Client: The target is ADP-ribosylation factor-like protein 11: MGSVNSRGHKAQVVMLGLDCAGKTTILYKLKGNRLVDTLPTVGFNVEPLEAPGHVSLTLWDIGGQTQLRATWKDYLEGIDLLVYVLDSTDEARLPEAVAELEEVLEDPNMAGVPFLVLANKQEAPDALPLLEIRNRLDLERFQDHCWELRACSALTGQGLQEARQSLLHLLRS

The starting nanobody, numbered sequentially along its chain, is: QVQLVESGGGLVQAGGSLRLSCAASGSDFSTNRTGWYRQAPGKQRELVAAIIASGRIFYADSVKGRFTLSRDNAKNTVYLQMNSLKPEDTAVYYCNVREGINYWGQGTQVTVSS

A model of the two together, with the target as the first chain:
Amino acid sequence: MGSVNSRGHKAQVVMLGLDCAGKTTILYKLKGNRLVDTLPTVGFNVEPLEAPGHVSLTLWDIGGQTQLRATWKDYLEGIDLLVYVLDSTDEARLPEAVAELEEVLEDPNMAGVPFLVLANKQEAPDALPLLEIRNRLDLERFQDHCWELRACSALTGQGLQEARQSLLHLLRS
Amino acid sequence: QVQLVESGGGLVQAGGSLRLSCAASGSDFSTNRTGWYRQAPGKQRELVAAIIASGRIFYADSVKGRFTLSRDNAKNTVYLQMNSLKPEDTAVYYCNVREGINYWGQGTQVTVSS
């Protein structure tokens, strides 16, 4: 009997990523198929999400503008899963996005915590292919974490069912 | 209190080199994420190069192979060696350290003439 997964426990899922990656849109689509126009998140959004098997989630969508990123570490205490959202069309900032992800993963609160990378905006014609994103991220280095990388489009909803399934799978790890 | 002082900017011909320096007081570069950002007129501030806490160094694609970020812990100073400069590198360059919050220097102008 694992006390962490006992009835009544709410898994803490933190969603990070650079500004304009589509985090807030993904948040609301995961709650209930709602299209949300893009606005930069100032601070954070927190939403409960119910999942099969009596698992409840608290999803934290944290603002990704440069000045706000210094606060990301404040949300990592007690985290059960990191969701990291990339803008697949923003090749110019991909090195920045990778640097931010690696710094988050090095935080002591992230020790052994699983993570899901969502390559968002894959519907766009100028989106980087998932293989290229995988190569740029070089995630195989993180042998001490369970992780997945998924393509998705918050705009069309494509890939979001698979993202939800990955999220739930990683929480059991 | 954290203070960052950039130096080394100026006017240089395309193909030339500059070395930017950033000296810190009130923060220790050896254990904190540090780096350089730049902002051209009418554009958003963008990452140029960063050393994250583990010591790994990241570069923007546009500068990789031409710019080198280094750190002198004894002087609490970071450097940006900029070689093979292009007119598109023209911007104000800002030193940054992340310690609880983001701290920024005042910026130093780099202008690359064609």

Consultant: All the structures and binding outcomes here are computed predictions, not laboratory measurements.

Client: The first step is E99→D in the binder's CDR3, where E99 has no steady contact with the target. Tell me whether that leaves binding better or worse than with the starting sequence.

Consultant: Better, by prediction, so the D99 variant becomes the parent sequence, the design we build on and compare against. Aspartate keeps the negative charge on a shorter side chain. It makes no steady contact either, so the contacts don't explain the gain.

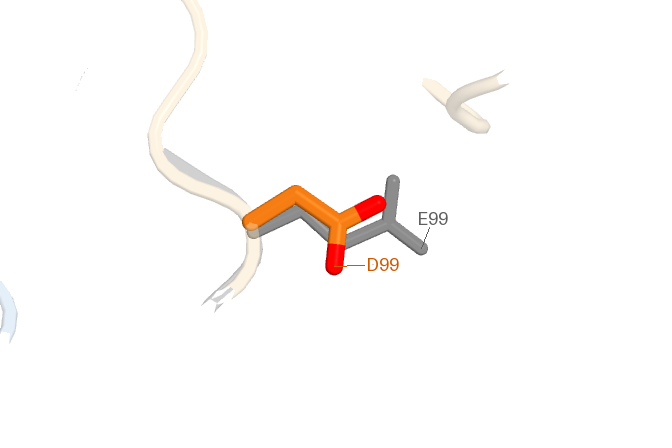
E99→D has no target residue close enough to draw; close-ups show old side chains in gray, new ones in orange and target residues in blue. Each close-up shows one of several predicted models, with close polar atoms joined by dashes; a bond that most other predictions lack is treated as absent in the text.

Client: In the same loop, I101 just grazes the target's A70. How does I101→M stack up against the parent sequence?

Consultant: Roughly level in predicted binding, so I101 stays. Methionine brushes the target's Q67 and A70. With such light contact, exchanging one hydrophobic side chain for another probably changes little.

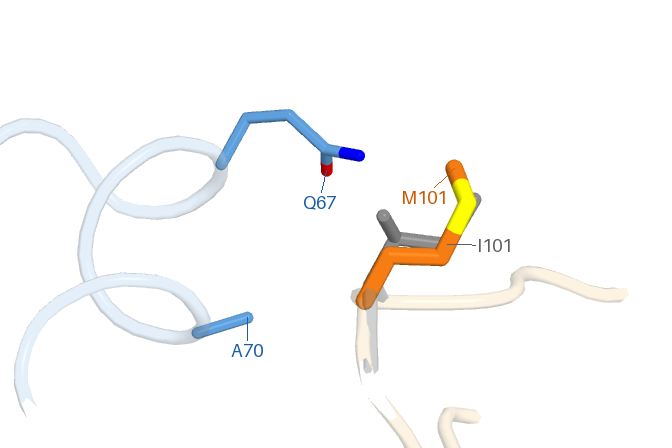
I101→M with the target's Q67 and A70.

Client: S54 in CDR2 lies against the target's E106 and hydrogen-bonds to it through both backbone and side chain. Does S54→H improve binding?

Consultant: No, predicted binding is far worse, and we keep S54. The variant has no reliable modelled pose. Histidine can form hydrogen bonds, but its ring may be too bulky for a spot where serine sits so close to the glutamate.

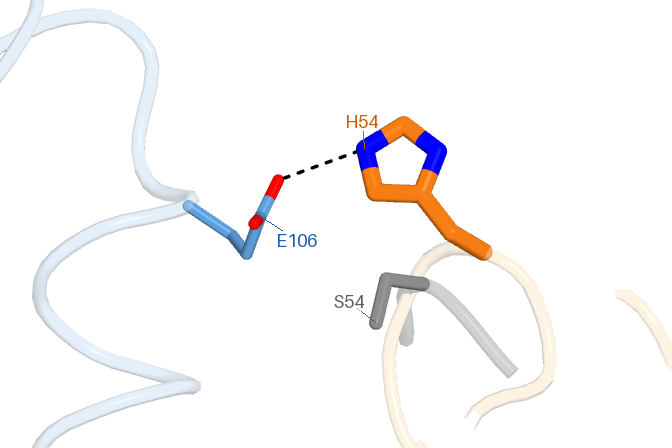
S54→H with the target's E106.

Client: N102 in CDR3 hydrogen-bonds to the backbone of the target's T66, and through its own backbone to Q67. Compared with the parent sequence, does N102→D have improved binding?

Consultant: Yes, predicted binding improves, and D102 joins the parent sequence. Aspartate only skims the target's T66 and A70. The earlier hydrogen bonds disappear, as does the one from the binder's W104 to the target's Q67. Those bonds therefore seem dispensable, though the contacts leave the improvement itself unexplained.

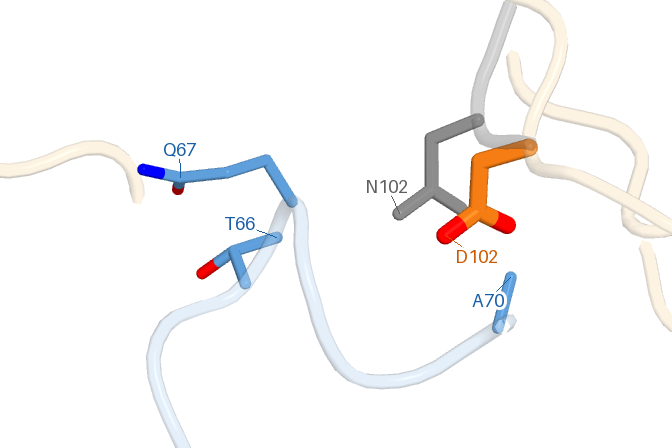
N102→D with the target's T66, Q67 and A70.

Client: T31 in CDR1 has no lasting contact with the target. True or false: T31→K outperforms the parent sequence.

Consultant: False, the two are predicted to be about tied, and T31 stays. Lysine finds no steady partner either, so its added positive charge presumably has little to act on.

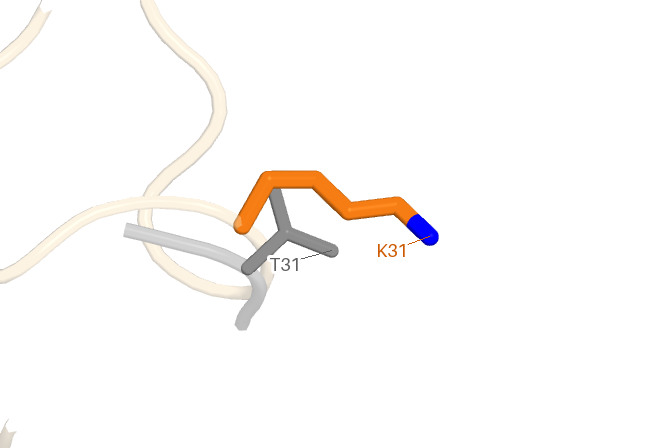
T31→K, with no target residue near enough to show.

Client: The next step combines T34→S in CDR1 with D99→E and D102→N in CDR3. T34 and D99 have no steady target contact, while D102 skims the target's T66 and A70. Is binding lower or higher afterward?

Consultant: Much lower in the prediction, so the parent sequence stands. S34 and E99 make no steady contact, and N102 recovers its hydrogen bond to the target's T66 backbone. Undoing both earlier gains is a plausible cause, but this step can't separate that from the effect of T34→S.

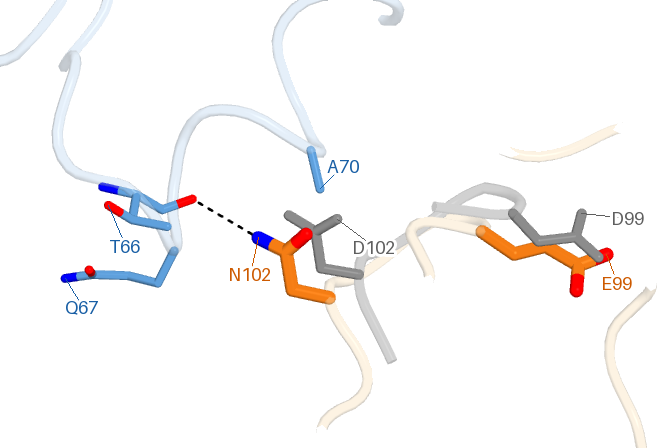
D102→N and D99→E with the target's T66, Q67 and A70.

Client: R56 in CDR2 rests on the target's E102 and forms a salt bridge with it, while lying near the like-charged R141. Tell me whether R56→I leaves binding better or worse.

Consultant: Far worse, as modelled, so R56 stays. Isoleucine still rests on the target's E102, but it has no charge to pair with it. That suggests the salt bridge is worth more than any relief from repulsion by R141.

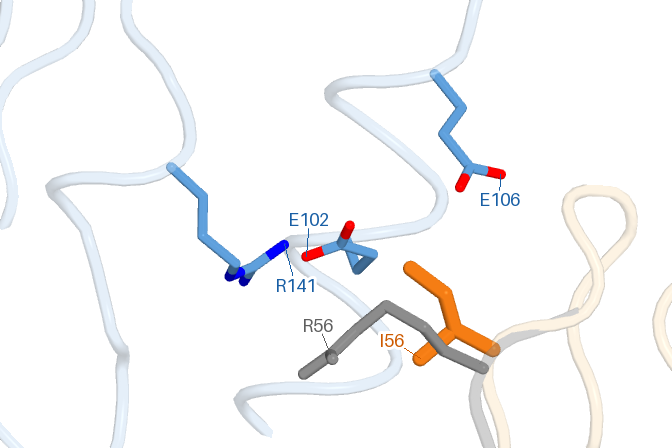
R56→I with the target's E102, E106 and R141.

Client: R33 in CDR1 forms salt bridges with the target's E100 and E103, and leans on E103. How does R33→E stack up against the parent sequence?

Consultant: Far behind in predicted binding, and it is dropped. No dependable pose emerges. Reversing the charge would put a carboxylate among the target's glutamates, probably turning attraction into repulsion.

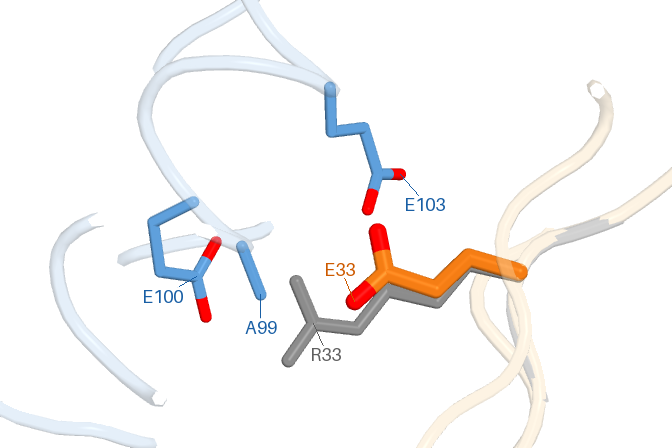
R33→E, laid onto the parent sequence's pose, with the target's A99, E100 and E103.

Client: Now take I52→T, R56→V and R98→Y together. I52 in CDR2 packs against the target's E102 and E106, and R56 pairs with E102. R98 in CDR3 lies against the target's R69 and A70 and makes salt bridges to E100 and E103. Does this step improve binding?

Consultant: No, computed binding falls sharply, with no trustworthy pose, and none of these replacements is kept. Removing both arginines from an acidic surface is a likely reason, and threonine offers less hydrophobic bulk than isoleucine. Their separate shares are unknown.

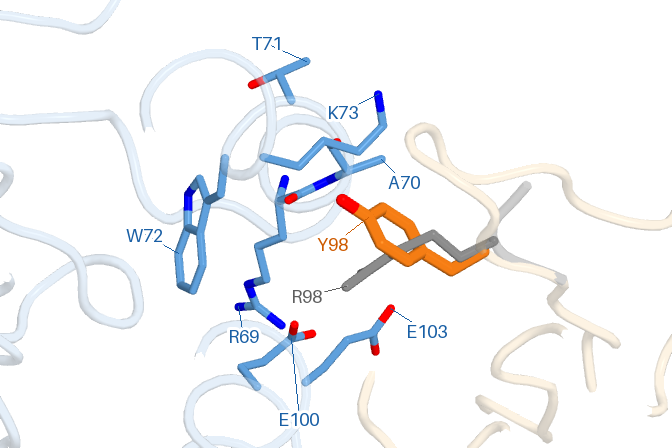
R98→Y, laid onto the parent sequence's pose, with the target's R69, A70, K73, E100 and E103 among the residues drawn.

Client: Back at the binder's T31, which has no steady target contact, does T31→I bind better than the parent sequence?

Consultant: No, predicted binding is on a par, and T31 remains. Isoleucine also fails to engage the target. Since neither a charged nor a hydrophobic replacement matters much, this position seems to lie outside the interface.

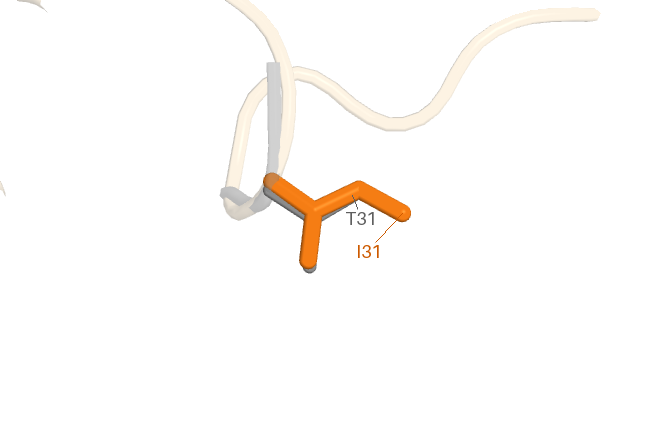
T31→I, with no target residue within drawing range.

Client: The binder's R56 has its salt bridge to the target's E102, with R141 nearby. True or false: R56→Q outperforms the parent sequence.

Consultant: False, it is predicted to underperform by a wide margin, so we keep R56. Glutamine makes only glancing contact with the target's E102 and R141. A polar neutral side chain fares poorly just as a hydrophobic one does, which points to arginine's charge, and perhaps its reach.

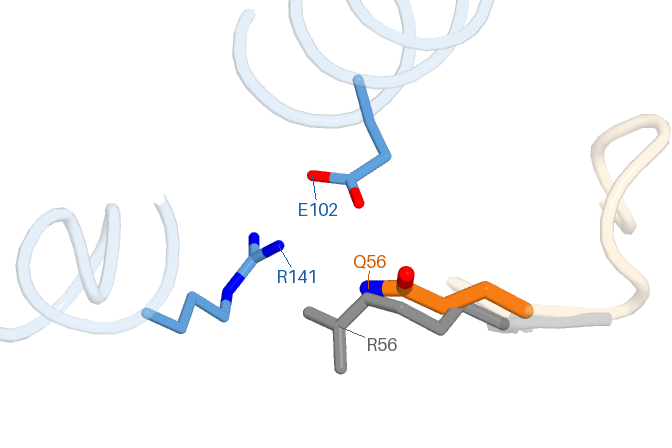
R56→Q with the target's E102 and R141.

Client: This step has A53→L and F58→W in CDR2, plus G100→R in CDR3. A53 grazes the target's E106, F58 sits against V98, A99 and E102, and G100 brushes A70 and K73. Is binding lower or higher?

Consultant: Much lower, by prediction, and the parent sequence is unchanged. The variant has no convincing pose. Every replacement adds bulk, so crowding is plausible, and the new arginine might also be repelled by the target's K73. No single replacement can be blamed.

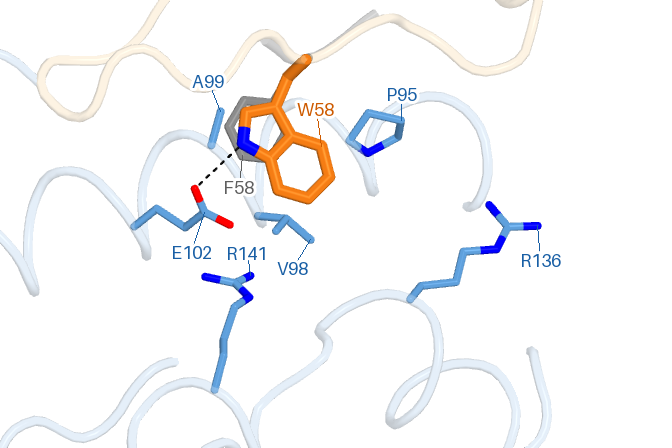
F58→W with the target's P95, V98, A99, E102, R136 and R141.

Client: Next come S54→R, R98→M and I101→V. The binder's S54 hydrogen-bonds to the target's E106, R98 pairs with E100 and E103 while resting on R69 and A70, and I101 grazes A70. Tell me whether binding ends up better or worse.

Consultant: Far worse in the prediction, with an uncertain pose, so all are discarded. Methionine keeps much of arginine's length but can't form salt bridges. Arginine at 54 would complement the target's E106 in charge, yet may be too large. Either could contribute, and the valine's effect is unresolved.

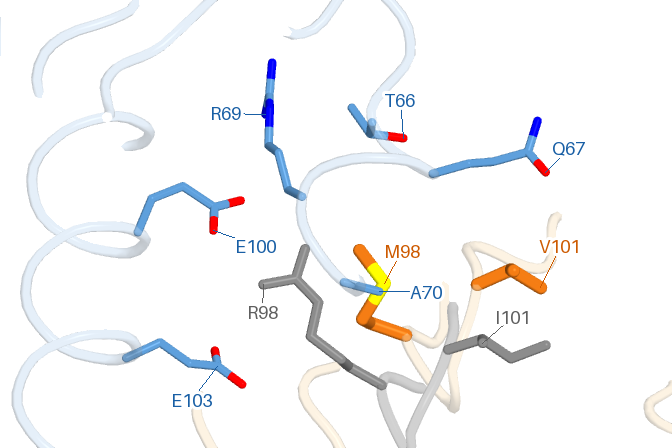
R98→M and I101→V with the target's T66, Q67, R69, A70, E100 and E103.

Client: What about I57→T, R98→I and D102→N? I57 in CDR2 has no steady target contact, R98 bridges to the target's E100 and E103, and D102 skims T66 and A70. How does that stack up against the parent sequence?

Consultant: Far behind in modelled binding, so nothing carries forward. The binder can't be placed reliably. This variant removes the charge at 98 and reverses the earlier gain at 102, and both may hurt, though neither is isolated here.

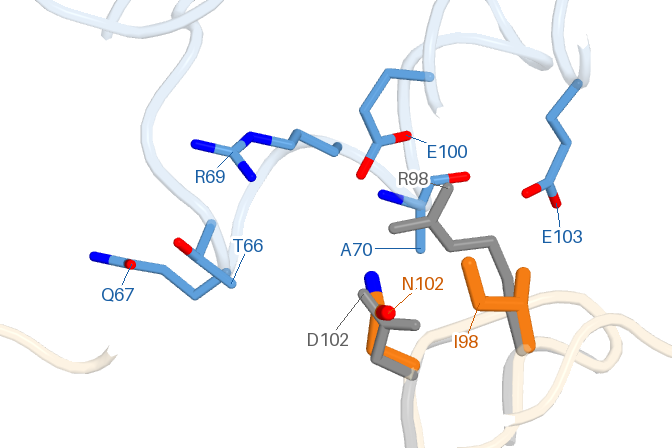
R98→I and D102→N, laid onto the parent sequence's pose, with the target's T66, Q67, R69, A70, E100 and E103.

Client: Consider R33→K, T34→S and I52→L. The binder's R33 pairs with the target's E100 and E103, T34 has no steady contact, and I52 packs against E102 and E106. Does this step improve binding?

Consultant: Yes, predicted binding goes up, and all three enter the parent sequence. K33 keeps the salt bridge to the target's E100 and still leans on E103, though without a salt bridge there. L52 lies against E103 as well as E102 and E106, while S34 makes no steady contact. Leucine may fit the glutamates' carbon stems better while lysine preserves the charge, but the credit belongs to the set.

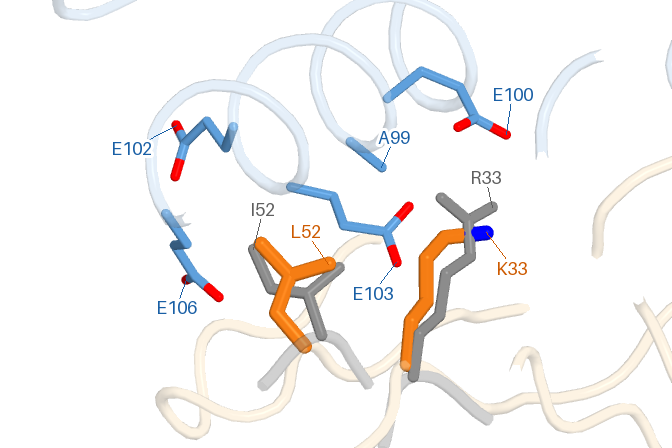
I52→L and R33→K with the target's A99, E100, E102, E103 and E106.

Client: Now try R56→K, R98→S and I101→P. The binder's R56 pairs with the target's E102, R98 pairs with E100 and E103 and rests on R69 and A70, and I101 grazes A70. Is binding improved over the parent sequence?

Consultant: No, predicted binding declines steeply, no reliable pose is found, and the set is dropped. Serine lacks arginine's charge and reach, and proline could distort CDR3. With those changes present, we can't tell whether lysine alone would serve at 56.

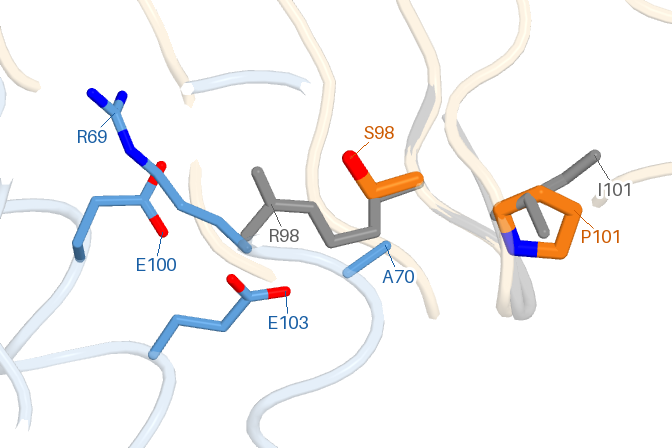
R98→S and I101→P, laid onto the parent sequence's pose, with the target's R69, A70, E100 and E103.

Client: The binder's D102 has only slight contact with the target's T66 and A70. True or false: D102→P outperforms the parent sequence.

Consultant: False, it is expected to bind far worse, so D102 stays. Its pose is unresolved, leaving no contacts to interpret. Proline removes the charge and constrains the backbone, so this position may matter through the loop's shape or electrostatics despite its light contact.

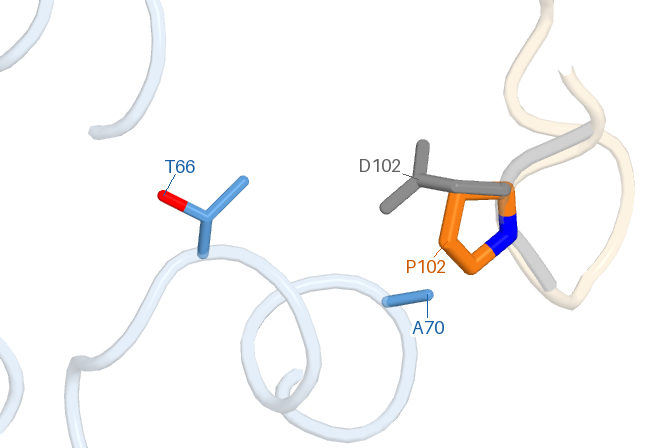
D102→P, laid onto the parent sequence's pose, with the target's T66 and A70.

Client: The binder's S54 hydrogen-bonds to the target's E106. Is binding lower or higher after S54→V?

Consultant: Much lower, as computed, and S54 is retained. Valine presses against the target's E106 without a hydrogen bond. The binder's K33 gains a salt bridge to E103 and R56 settles against E102, but these apparently don't compensate. Together with the histidine result, this suggests the position needs to be both small and polar.

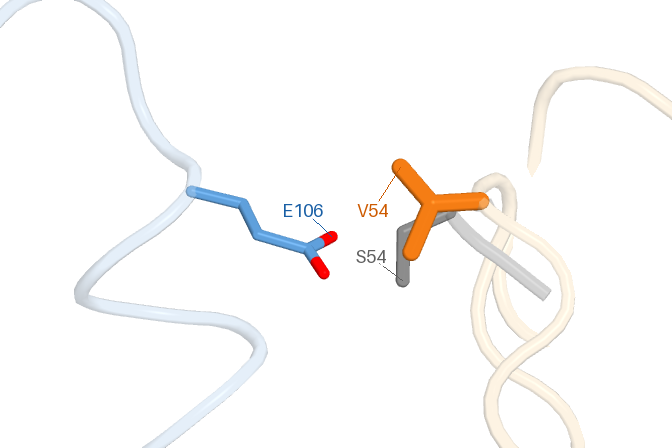
S54→V with the target's E106.

Client: Which design comes out best overall?

Consultant: The one carrying R33→K, T34→S, I52→L, E99→D and N102→D. It is predicted to bind far better than the start, and its modelled interface is confident.

Its sequence is: QVQLVESGGGLVQAGGSLRLSCAASGSDFSTNKSGWYRQAPGKQRELVAAILASGRIFYADSVKGRFTLSRDNAKNTVYLQMNSLKPEDTAVYYCNVRDGIDYWGQGTQVTVSS

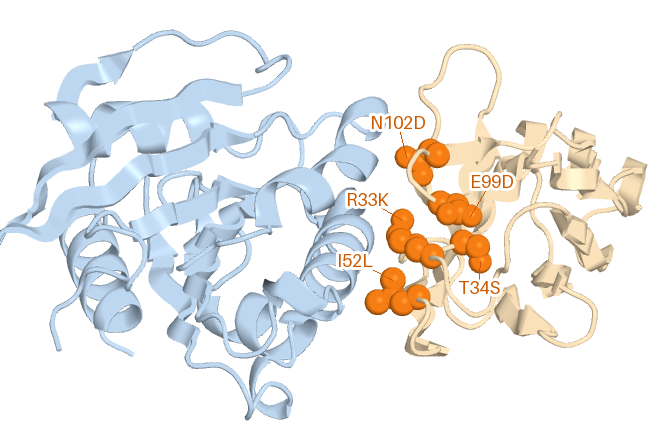
The whole final complex, with the target in pale blue, the binder in pale orange and the side chains that differ from the start as orange spheres.

Client: So what does this target want from a binder?

Consultant: The predictions favor positive side chains facing its acidic helical surface. That means lysine or arginine at binder position 33 for the target's E100, arginine at 56 for E102, and arginine at 98 for E100 and E103. The case for R98 is less direct, since it is only ever replaced alongside other residues. A small hydrogen-bonding serine at 54 suits the target's E106.

Hydrophobic side chains fill in around these: the binder's L52 against the target's E102, E103 and E106, F58 against V98, A99 and E102, and framework L47 against E96. Framework D61 pairs with the target's R136, despite lying near E91, though neither framework position is varied. Aspartates at binder positions 99 and 102 are favored for reasons the contacts don't reveal.

The predictions argue against a negative charge at binder position 33, neutral residues at 56 and probably 98, bulkier or nonpolar residues at 54, and proline at 102.